# Reading a nanobody interface through its mutants

The target is a DUF3800 domain-containing protein, possibly just one domain of it.

Target sequence: MEQPKLMDFHRFLDEAGDTTFYGKGKRNIIGSNGVSNVFILGMVKIKDPLDEVRDKINSLQNKITNDEFYHVPSVVKKIKKTGYYLHATDDIGEIRKEMFDLMKTINCSFEAVVGRKNIERYETKHKGKEEYFYADLLSHLLKNKLTKHQKLVLHISERGKSTKNHNLELAFLKAKQRFSRVKGNTEVKTNVVFNVNYPTKDPLLNLADYYCWSVQRVFEKGEMRFYNFLRDQISLVVDLYDTENYGDWMNYYDNKKNPLTSKNKISPPKH

Starting nanobody, numbered sequentially: EVQLVESGGGVVQPGGSLRLSCVASRIIFGIHDMAWYRQTPGNQRDWLATIIGPRRTDYADSVKGRFTVSRDNAKNTVYLQMNSLRPEDTALYYCRDADEDYWGQGTLVTVSS

Co-folded model of the target and the binder:
């Protein structure tokens, strides 16, 4: 307990993939060069003192900055441009291993919602709008987080279009409306505050990035080793639109009875 | 668009049982939170029960212990098992998709001696 809080609760959110469905001329480009098959929103709940975890991650970033062992051209360029910040997609293997080892020392849990991209659903359910697709996933990620009399601070990595205030407010409105419809006329008791910030300024966002990336490797590549390493901390992954597995709730993955496997890899849709 | 179709309503004696069904027209229903409501003439719809995700259920105090909500995602169906029915349970019963805010047409339950 580093600092007294007035019942503030903190969650750290990031995304993996993109919300792009169409290219030039409304051509379906899902799974094409640079366009993901899924979009993932993830959330870390940190159970250790936040400043202690920040210090751990900052210390690793300082080590990378000061130890020439890591200084391949891409690392040097990043240090000069912004200072080094951990980002799983960009980090070299040696750096990733250090970060994965550090993550195992942190008492936290991670939950994610995975949105498979499908043109027919996008046009009908999401009205052909990326903001509605984003809002649907974020509202499901917030499911069951609105029940307490407290302040919930959602720290969100800045990601351009997807993290605009309009999109965040739309997602929160959907979550509030769902909550009221399942609880009768019960008002939302949780005060939700969005804090959109940069991964270069808050190292706890770098933690969320690594979890999201690890789950993305399963769905995009069938690569299991990062997920398997972190599995005890990845408590829930919901494959939201995996309709073939809705029976018996097989689209809900946990770290005990129904973990992700390489079979969760998504093939690109045929064009 | 989503259609919700309730069935299973009818006339029953006090102390009897009925099972209501709500069939959804879209497979996406499997991830939606679903609720049951009822309405008597001149009143607003009253919330009765909700099924949330895989296993969570919540009930209004007036029906707790007597009513049970369940679902079968393979059949896109939500059920309301109503036991120990009372005359005050006489109402039009609706299911509601809480995620998309759709209502069914309702099914009438009459409990009379």
């Amino acid at each position: 307990m580093e600092q007294p809080k007035l019942m503030d609760f903190h969650r750290f959110l990031d995304e993996a993939g993109d919300t792009t469905f169409y290219g030039k001329g409304k051509r379906n480009i899902i799974g094409s060069n640079g366009v993901s098959n899924v979009f993932i929103l993830g959330m870390v709940k940190i159970k250790d003192p936040l400043d202690e975890v920040r210090d751990k991650i900052n210390s690793l970033q300082n080590k990378i900055t000061n130890d020439e062992f890591y200084h391949v051209p891409s690392v040097v360029k990043k240090i000069k441009k912004t200072g080094y910040y951990l980002h799983a997609t960009d980090d070299i293997g040696e750096i990733r291993k250090e970060m994965f080892d550090l993550m195992k020392t942190i008492n936290c849990s991670f939950e994610a919602v995975v949105g498979r991209k499908n043109i027919e659903r996008y046009e009908t359910k999401h009205k052909g709008k990326e903001e509605y697709f984003y809002a649907d996933l974020l509202s499901h990620l917030l499911k069951n987080k609105l029940t307490k009399h407290q302040k919930l601070v959602l720290h969100i990595s800045e990601r351009g279009k997807s993290t605009k205030n309009h999109n965040l407010e739309l997602a929160f409105l959907k979550a509030k409306q769902r909550f009221s419809r399942v609880k009768g006329n019960t008002e939302v008791k949780t005060n939700v505050v969005f804090n959109v910030n940069y991964p270069t300024k808050d190292p706890l966002l770098n933690l969320a990035d690594y979890y999201c990336w690890s789950v993305q490797r399963v769905f995009e590549k069938g690569e299991m080793r990062f997920y398997n390493f972190l599995r005890d901390q990845i408590s829930l992954v919901v494959d939201l639109y995996d309709t073939e597995n809705y029976g018996d709730w097989m689209n809900y993955y946990d770290n005990k009875k129904n973990p992700l496997t390489s079979k969760n890899k998504i093939s690109p849709p045929k064009h | 668009e989503v259609q919700l179709v309730e069935s299973g309503g009818g006339v029953v004696q006090p102390g009897g049982s009925l099972r209501l069904s709500c069939v959804a027209s879209r497979i996406i229903f499997g991830i939606h939170d679903m609720a049951w409501y009822r309405q008597t003439p001149g009143n607003q719809r009253d919330w009765l029960a909700t099924i949330i995700g895989p296993r969570r259920t919540d009930y209004a105090d007036s029906v707790k212990g007597r009513f049970t909500v369940s679902r079968d995602n393979a059949k896109n169906t939500v059920y309301l098992q109503m036991n120990s029915l009372r005359p005050e349970d006489t109402a039009l019963y609706y299911c509601r998709d809480a995620d998309e805010d759709y209502w069914g047409q309702g099914t009438l339950v009459t409990v009379s001696s």

All the structures and binding outcomes here come from computation, and none has been measured.

## CDR3 and its neighbouring loops

What does D101A do in the binder's CDR3?

Prediction: It ranks higher and becomes the working design. D101 lay against target R181 in a salt bridge, whereas alanine only grazes it. Binder A35 and A98 gain contact with target V182, though other contacts go, including D99's hydrogen bond to target H140. Giving up the bridge may let the loop settle more favorably.

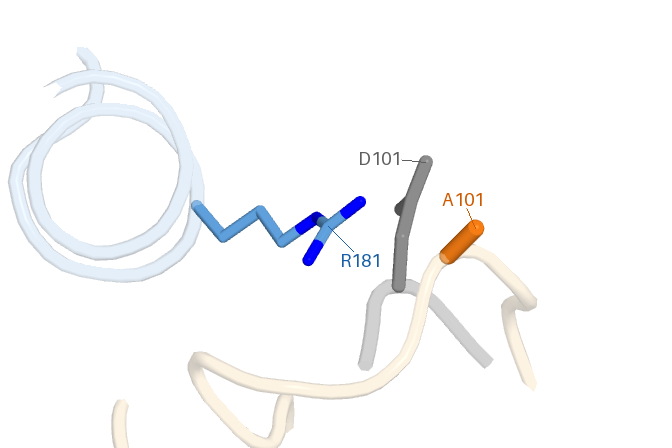
D101A beside target R181, with the old side chain gray, the new one orange and target residues blue. In every panel, a dashed line is a polar contact in that particular model; the description keeps to bonds found in a majority of the models.

How does I31L/I52F/G53Y fare across CDR1 and CDR2?

Prediction: Far worse binding is expected, and the model cannot place the mutant reliably. I31 rested against target H140, L240 and Y246, while I52 and G53 made only glancing contact. The new aromatic rings may crowd the interface, or leucine may fit poorly, but the effects cannot be separated.

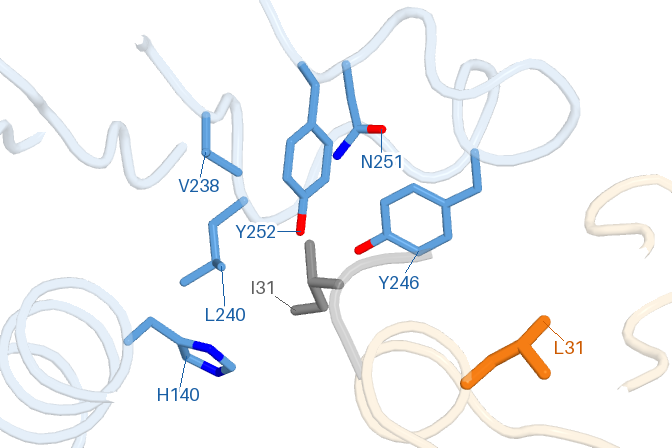
I31L overlaid on the earlier pose, near target H140, L240, Y246 and Y252.

And E100Q, back in CDR3?

Prediction: This mutant is superior by the score, so Q100 stays. Glutamate and glutamine both merely brush target R181, and the new contacts appear in CDR1, where I28, F29 and H32 meet target E120, T124 and H140 respectively. Some others are lost, so the benefit of removing this charge looks indirect.

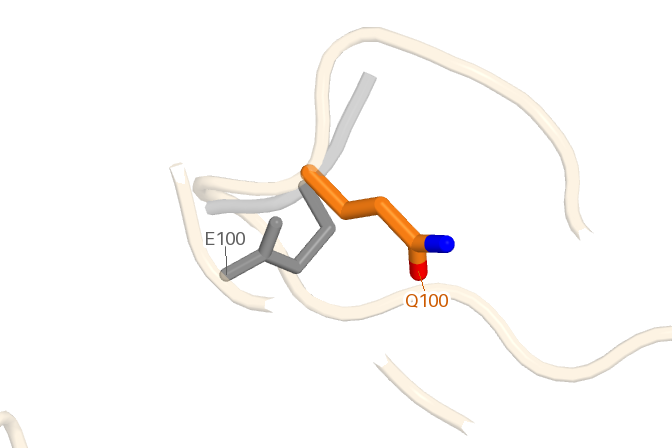
E100Q, with no target residue near enough to draw.

## CDR1 and the charged side chains

What happens with M34W in CDR1?

Prediction: The rank is about the same, and the substitution is set aside. Tryptophan, like methionine, hardly reaches target V182, so the extra bulk seems to add little. Binder I31 and N73 gain hydrogen bonds to target Y246, while F29 loses contact with target T124.

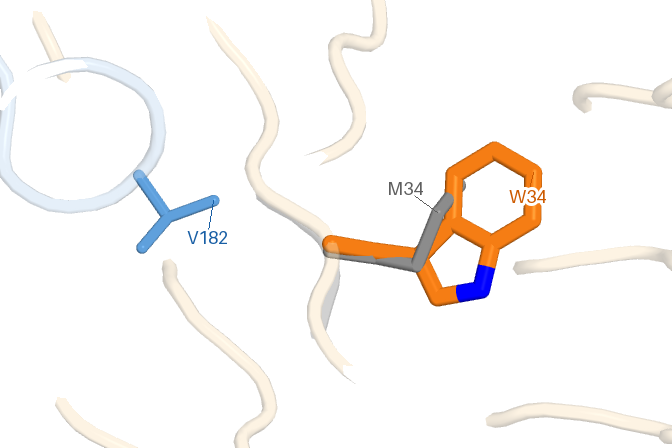
M34W near target V182.

What about D58G in CDR2 with R96Y/D99S in CDR3?

Prediction: D58G/R96Y/D99S ranks far lower, with no dependable binding pose. D58 had a salt bridge to target K183, R96 lay along target R181, and D99 bridged to target K125 and R178. Stripping acids from such a basic surface is a plausible cause, though no single substitution can be blamed.

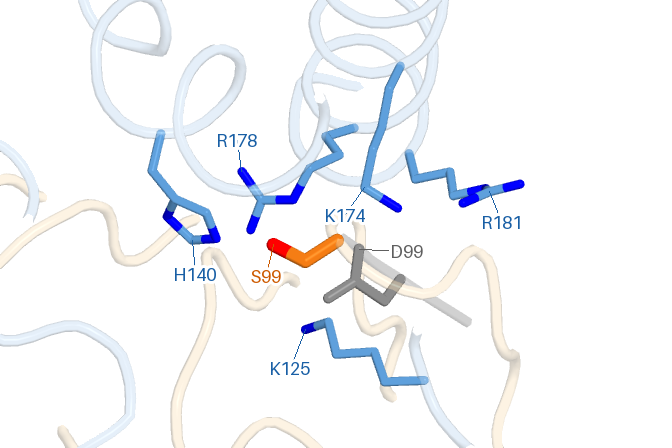
D99S superimposed on the earlier pose, among target K125, H140, K174, R178 and R181.

Where does F29D/G30S/D97G, in CDR1 and CDR3, land?

Prediction: It is roughly level with the working design, which stays as it is. F29's ring lay against target T124 and K125, and aspartate replaces that with a salt bridge to K125, perhaps an even trade. Positions 30 and 97 contribute little direct contact before or after.

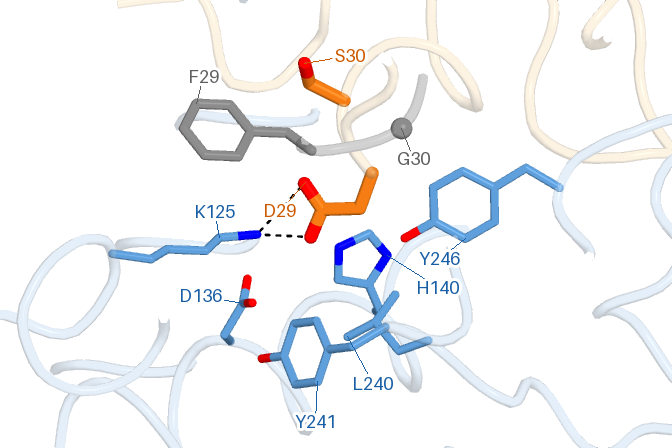
F29D/G30S with the old binder laid onto the new pose, near target K125, H140, L240 and Y246.

## CDR2 and the middle of CDR3

What is the effect of P54F in CDR2?

Prediction: It is expected to reduce affinity sharply, and no trustworthy pose emerges. P54 nestles against target W249 and Y252. Proline offers aromatic rings a compact surface and also restrains the backbone, so phenylalanine may spoil both the fit and the loop's shape.

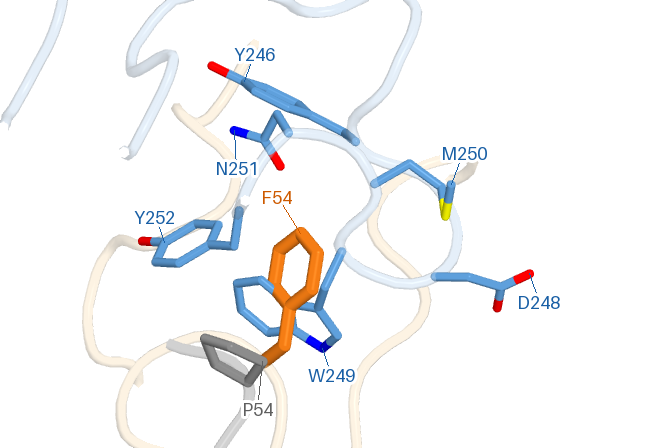
P54F placed on the earlier pose, by target Y246, W249 and Y252.

How does D99M do in CDR3?

Prediction: The mutant is far inferior by the score, and its placement is uncertain. D99 forms salt bridges with target K125 and R178, which methionine cannot replace. Those attractions apparently outweigh any repulsion from nearby target D136, consistent with the earlier mutant containing D99S.

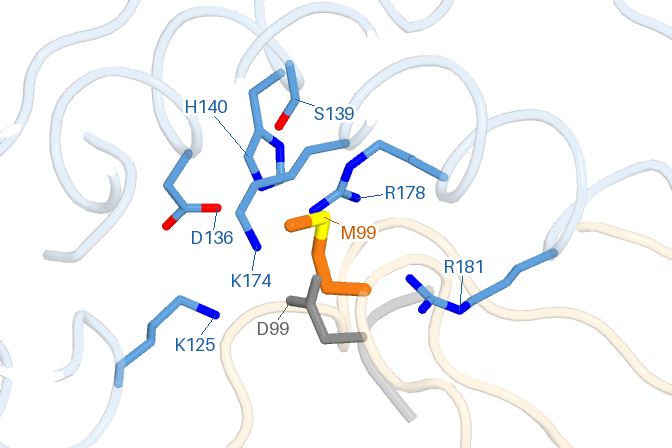
D99M among target K125, D136, K174 and R178.

Next door, what does A98Q do?

Prediction: It is expected to hurt greatly, leaving the model unsure how the proteins meet. A98 sits against target R178 and V182, and its backbone hydrogen-bonds to target R181. With the main chain so close, there is probably no room for a longer side chain.

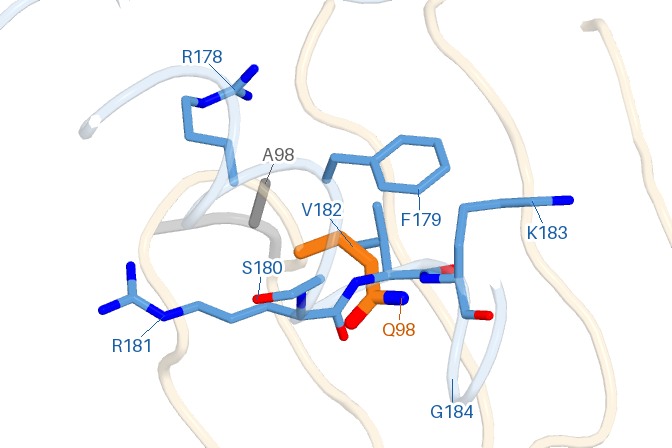
A98Q overlaid on the earlier pose, beside target R178, R181 and V182.

## Across the three CDRs

How does F29Y compare in CDR1?

Prediction: Little changes in the ranking, and F29 stays. Tyrosine keeps the contact with target K125 and exchanges target T124 for R121. Together with the mutant containing F29D, this suggests a tolerant position where a ring or an acid can partner the lysine.

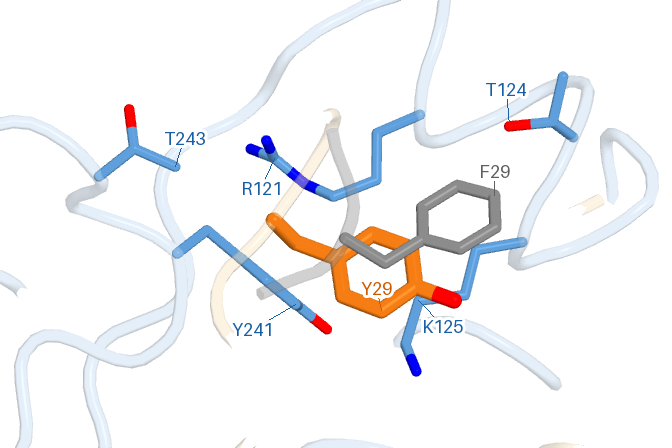
F29Y near target R121, T124 and K125.

What comes of T50V in CDR2 with R96E/A98L in CDR3?

Prediction: T50V/R96E/A98L is predicted to bind much worse, without a convincing pose. Valine lacks the hydroxyl that T50 offered to the backbone of target V182, glutamate reverses the charge beside target R181, and leucine enlarges the closely fitted A98. Crowding would agree with A98Q, but any of these could contribute.

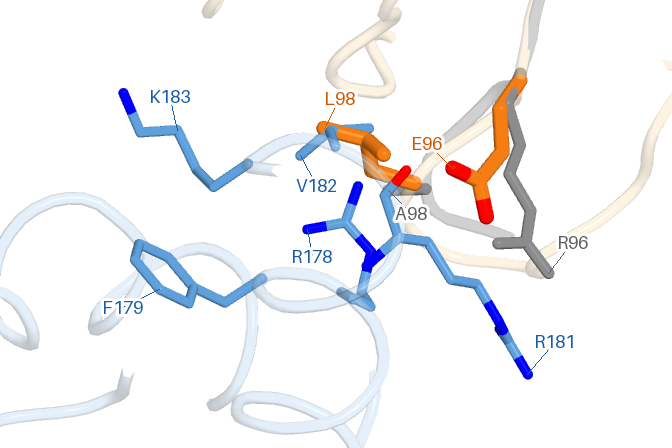
A98L/R96E superimposed on the earlier pose, near target R178, R181 and V182.

And I27R/D33N/R55N, spanning CDR1 and CDR2?

Prediction: This combination ranks much lower, and its pose is unresolved. I27 only skimmed target T243 and R55 had no lasting partner, but D33 formed salt bridges with target K143 and R178. Neutralizing D33 is the likeliest cause, although it is never tested alone.

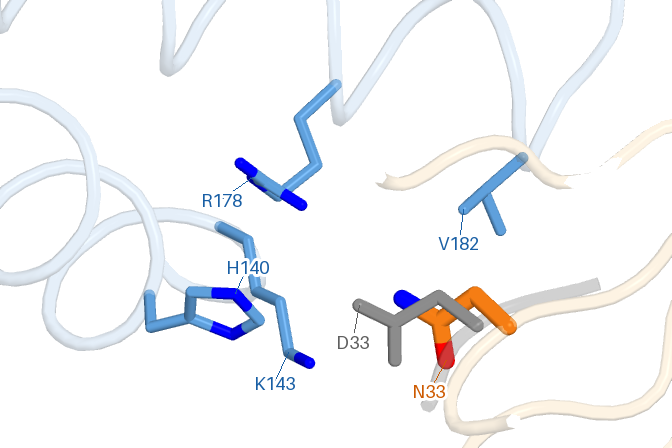
D33N among target H140, K143, R178 and V182.

## Around target R181 and K183

What if A101D restores the original CDR3 aspartate?

Prediction: It is expected to hurt substantially, so A101 remains. The salt bridge to target R181 returns, which looks attractive and does not explain the drop. Yet both comparisons at this position favor alanine, with either E100 or Q100 next door.

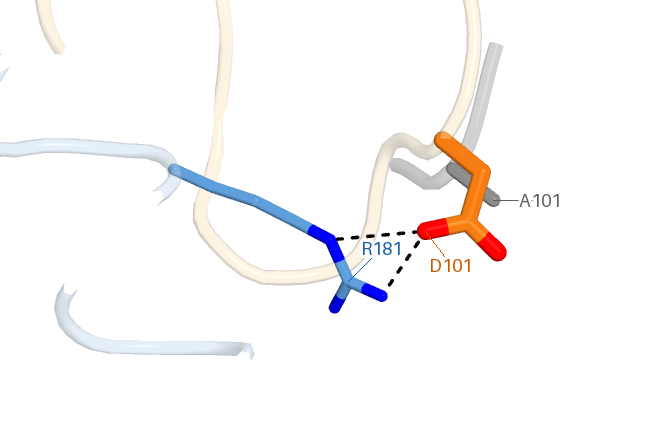
A101D beside target R181.

What does reversing a CDR2 charge with R55D do?

Prediction: Expected affinity is essentially unchanged, and R55 is retained. Neither side chain holds a persistent contact with the target, although binder W47 gains a hydrogen bond to the backbone of target V182. An acid seems to offer little without a partner in reach.

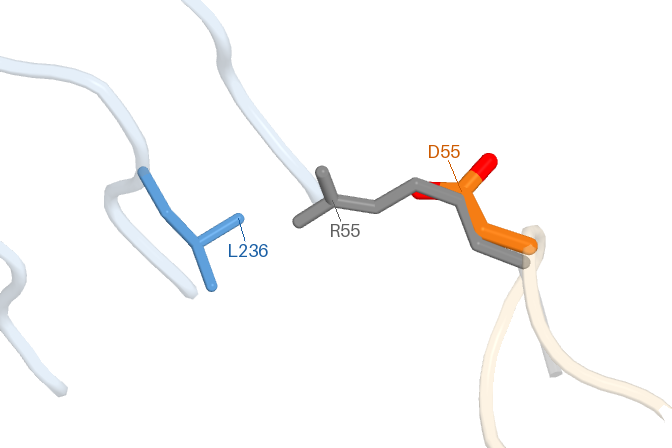
R55D near target L236.

How does M34W/T50N/R56D perform across CDR1 and CDR2?

Prediction: It is predicted to bind better and becomes the working design. R56 scarcely reached target N144, whereas D56 forms a salt bridge with target K183. N50 gives up threonine's hydrogen bond to the backbone of target V182, but binder W47 gains one, and I52 now rests against that valine. W34 remains peripheral. Since M34W alone was neutral, the new bridge is an appealing explanation, but R56D is not isolated from the other substitutions.

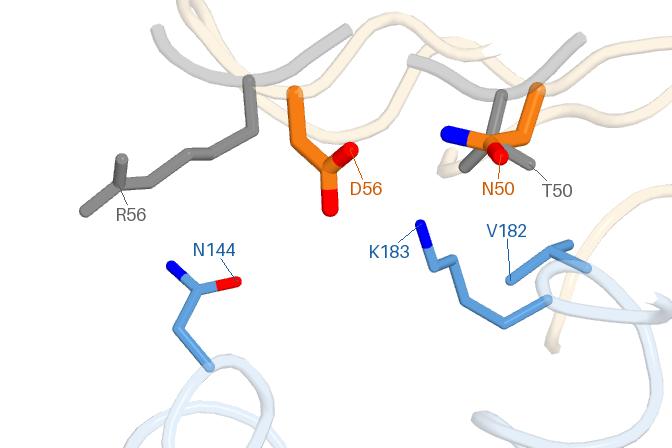
T50N/R56D near target N144, V182 and K183.

What about R96D in CDR3?

Prediction: It ranks far lower, so R96 stays. R96 lay against target R181 despite their like charges, and aspartate turns this into a salt bridge. Meanwhile binder F29 loses contact with target T124, and I52 with target K183. Arginines can stack against each other, so R96 may supply a fit or loop support that aspartate cannot. The mutants containing R96Y and R96E are consistent with that reading.

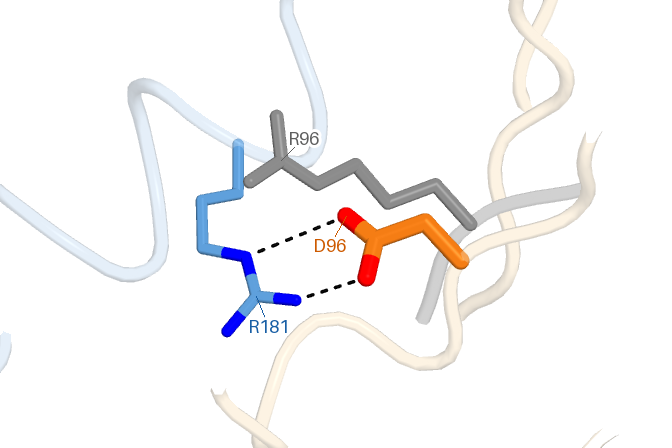
R96D beside target R181.

## The assembled interface

The best design carries M34W/T50N/R56D/E100Q/D101A. It ranks far higher than the starting nanobody, and its interface is modelled with confidence.

Final sequence: EVQLVESGGGVVQPGGSLRLSCVASRIIFGIHDWAWYRQTPGNQRDWLANIIGPRDTDYADSVKGRFTVSRDNAKNTVYLQMNSLRPEDTALYYCRDADQAYWGQGTLVTVSS

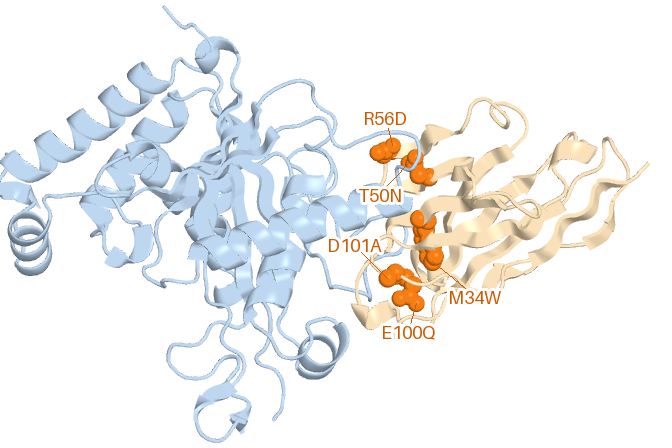
The final complex, with the target pale blue, the binder pale orange and side chains that differ from the start as orange spheres.

The predictions favor acids placed precisely against this target's basic residues. Binder D99 reaches target K125, K174 and R178, D33 pairs with target K143 and R178, and D56 meets target K183. D99 has the most direct support, since the others were changed only in combinations.

They also favor compact side chains where the fit is close: A98 against target R178 and V182, and P54 against target W249 and Y252. Hydrophobic I31 covers target Y246 and W249, and I52 lies against target V182. The framework helps too, with Y37, W47 and N73 hydrogen-bonding to the target's backbone. Binder positions 29, 34 and 55 appear more forgiving.

Near target R181, the modelled preference is for arginine at binder position 96 and neutral residues at 100 and 101. Avoid bulk at 54 or 98, loss of the acid at 99, and aspartate at 96 or 101, where a salt bridge forms but binding is predicted to be weaker.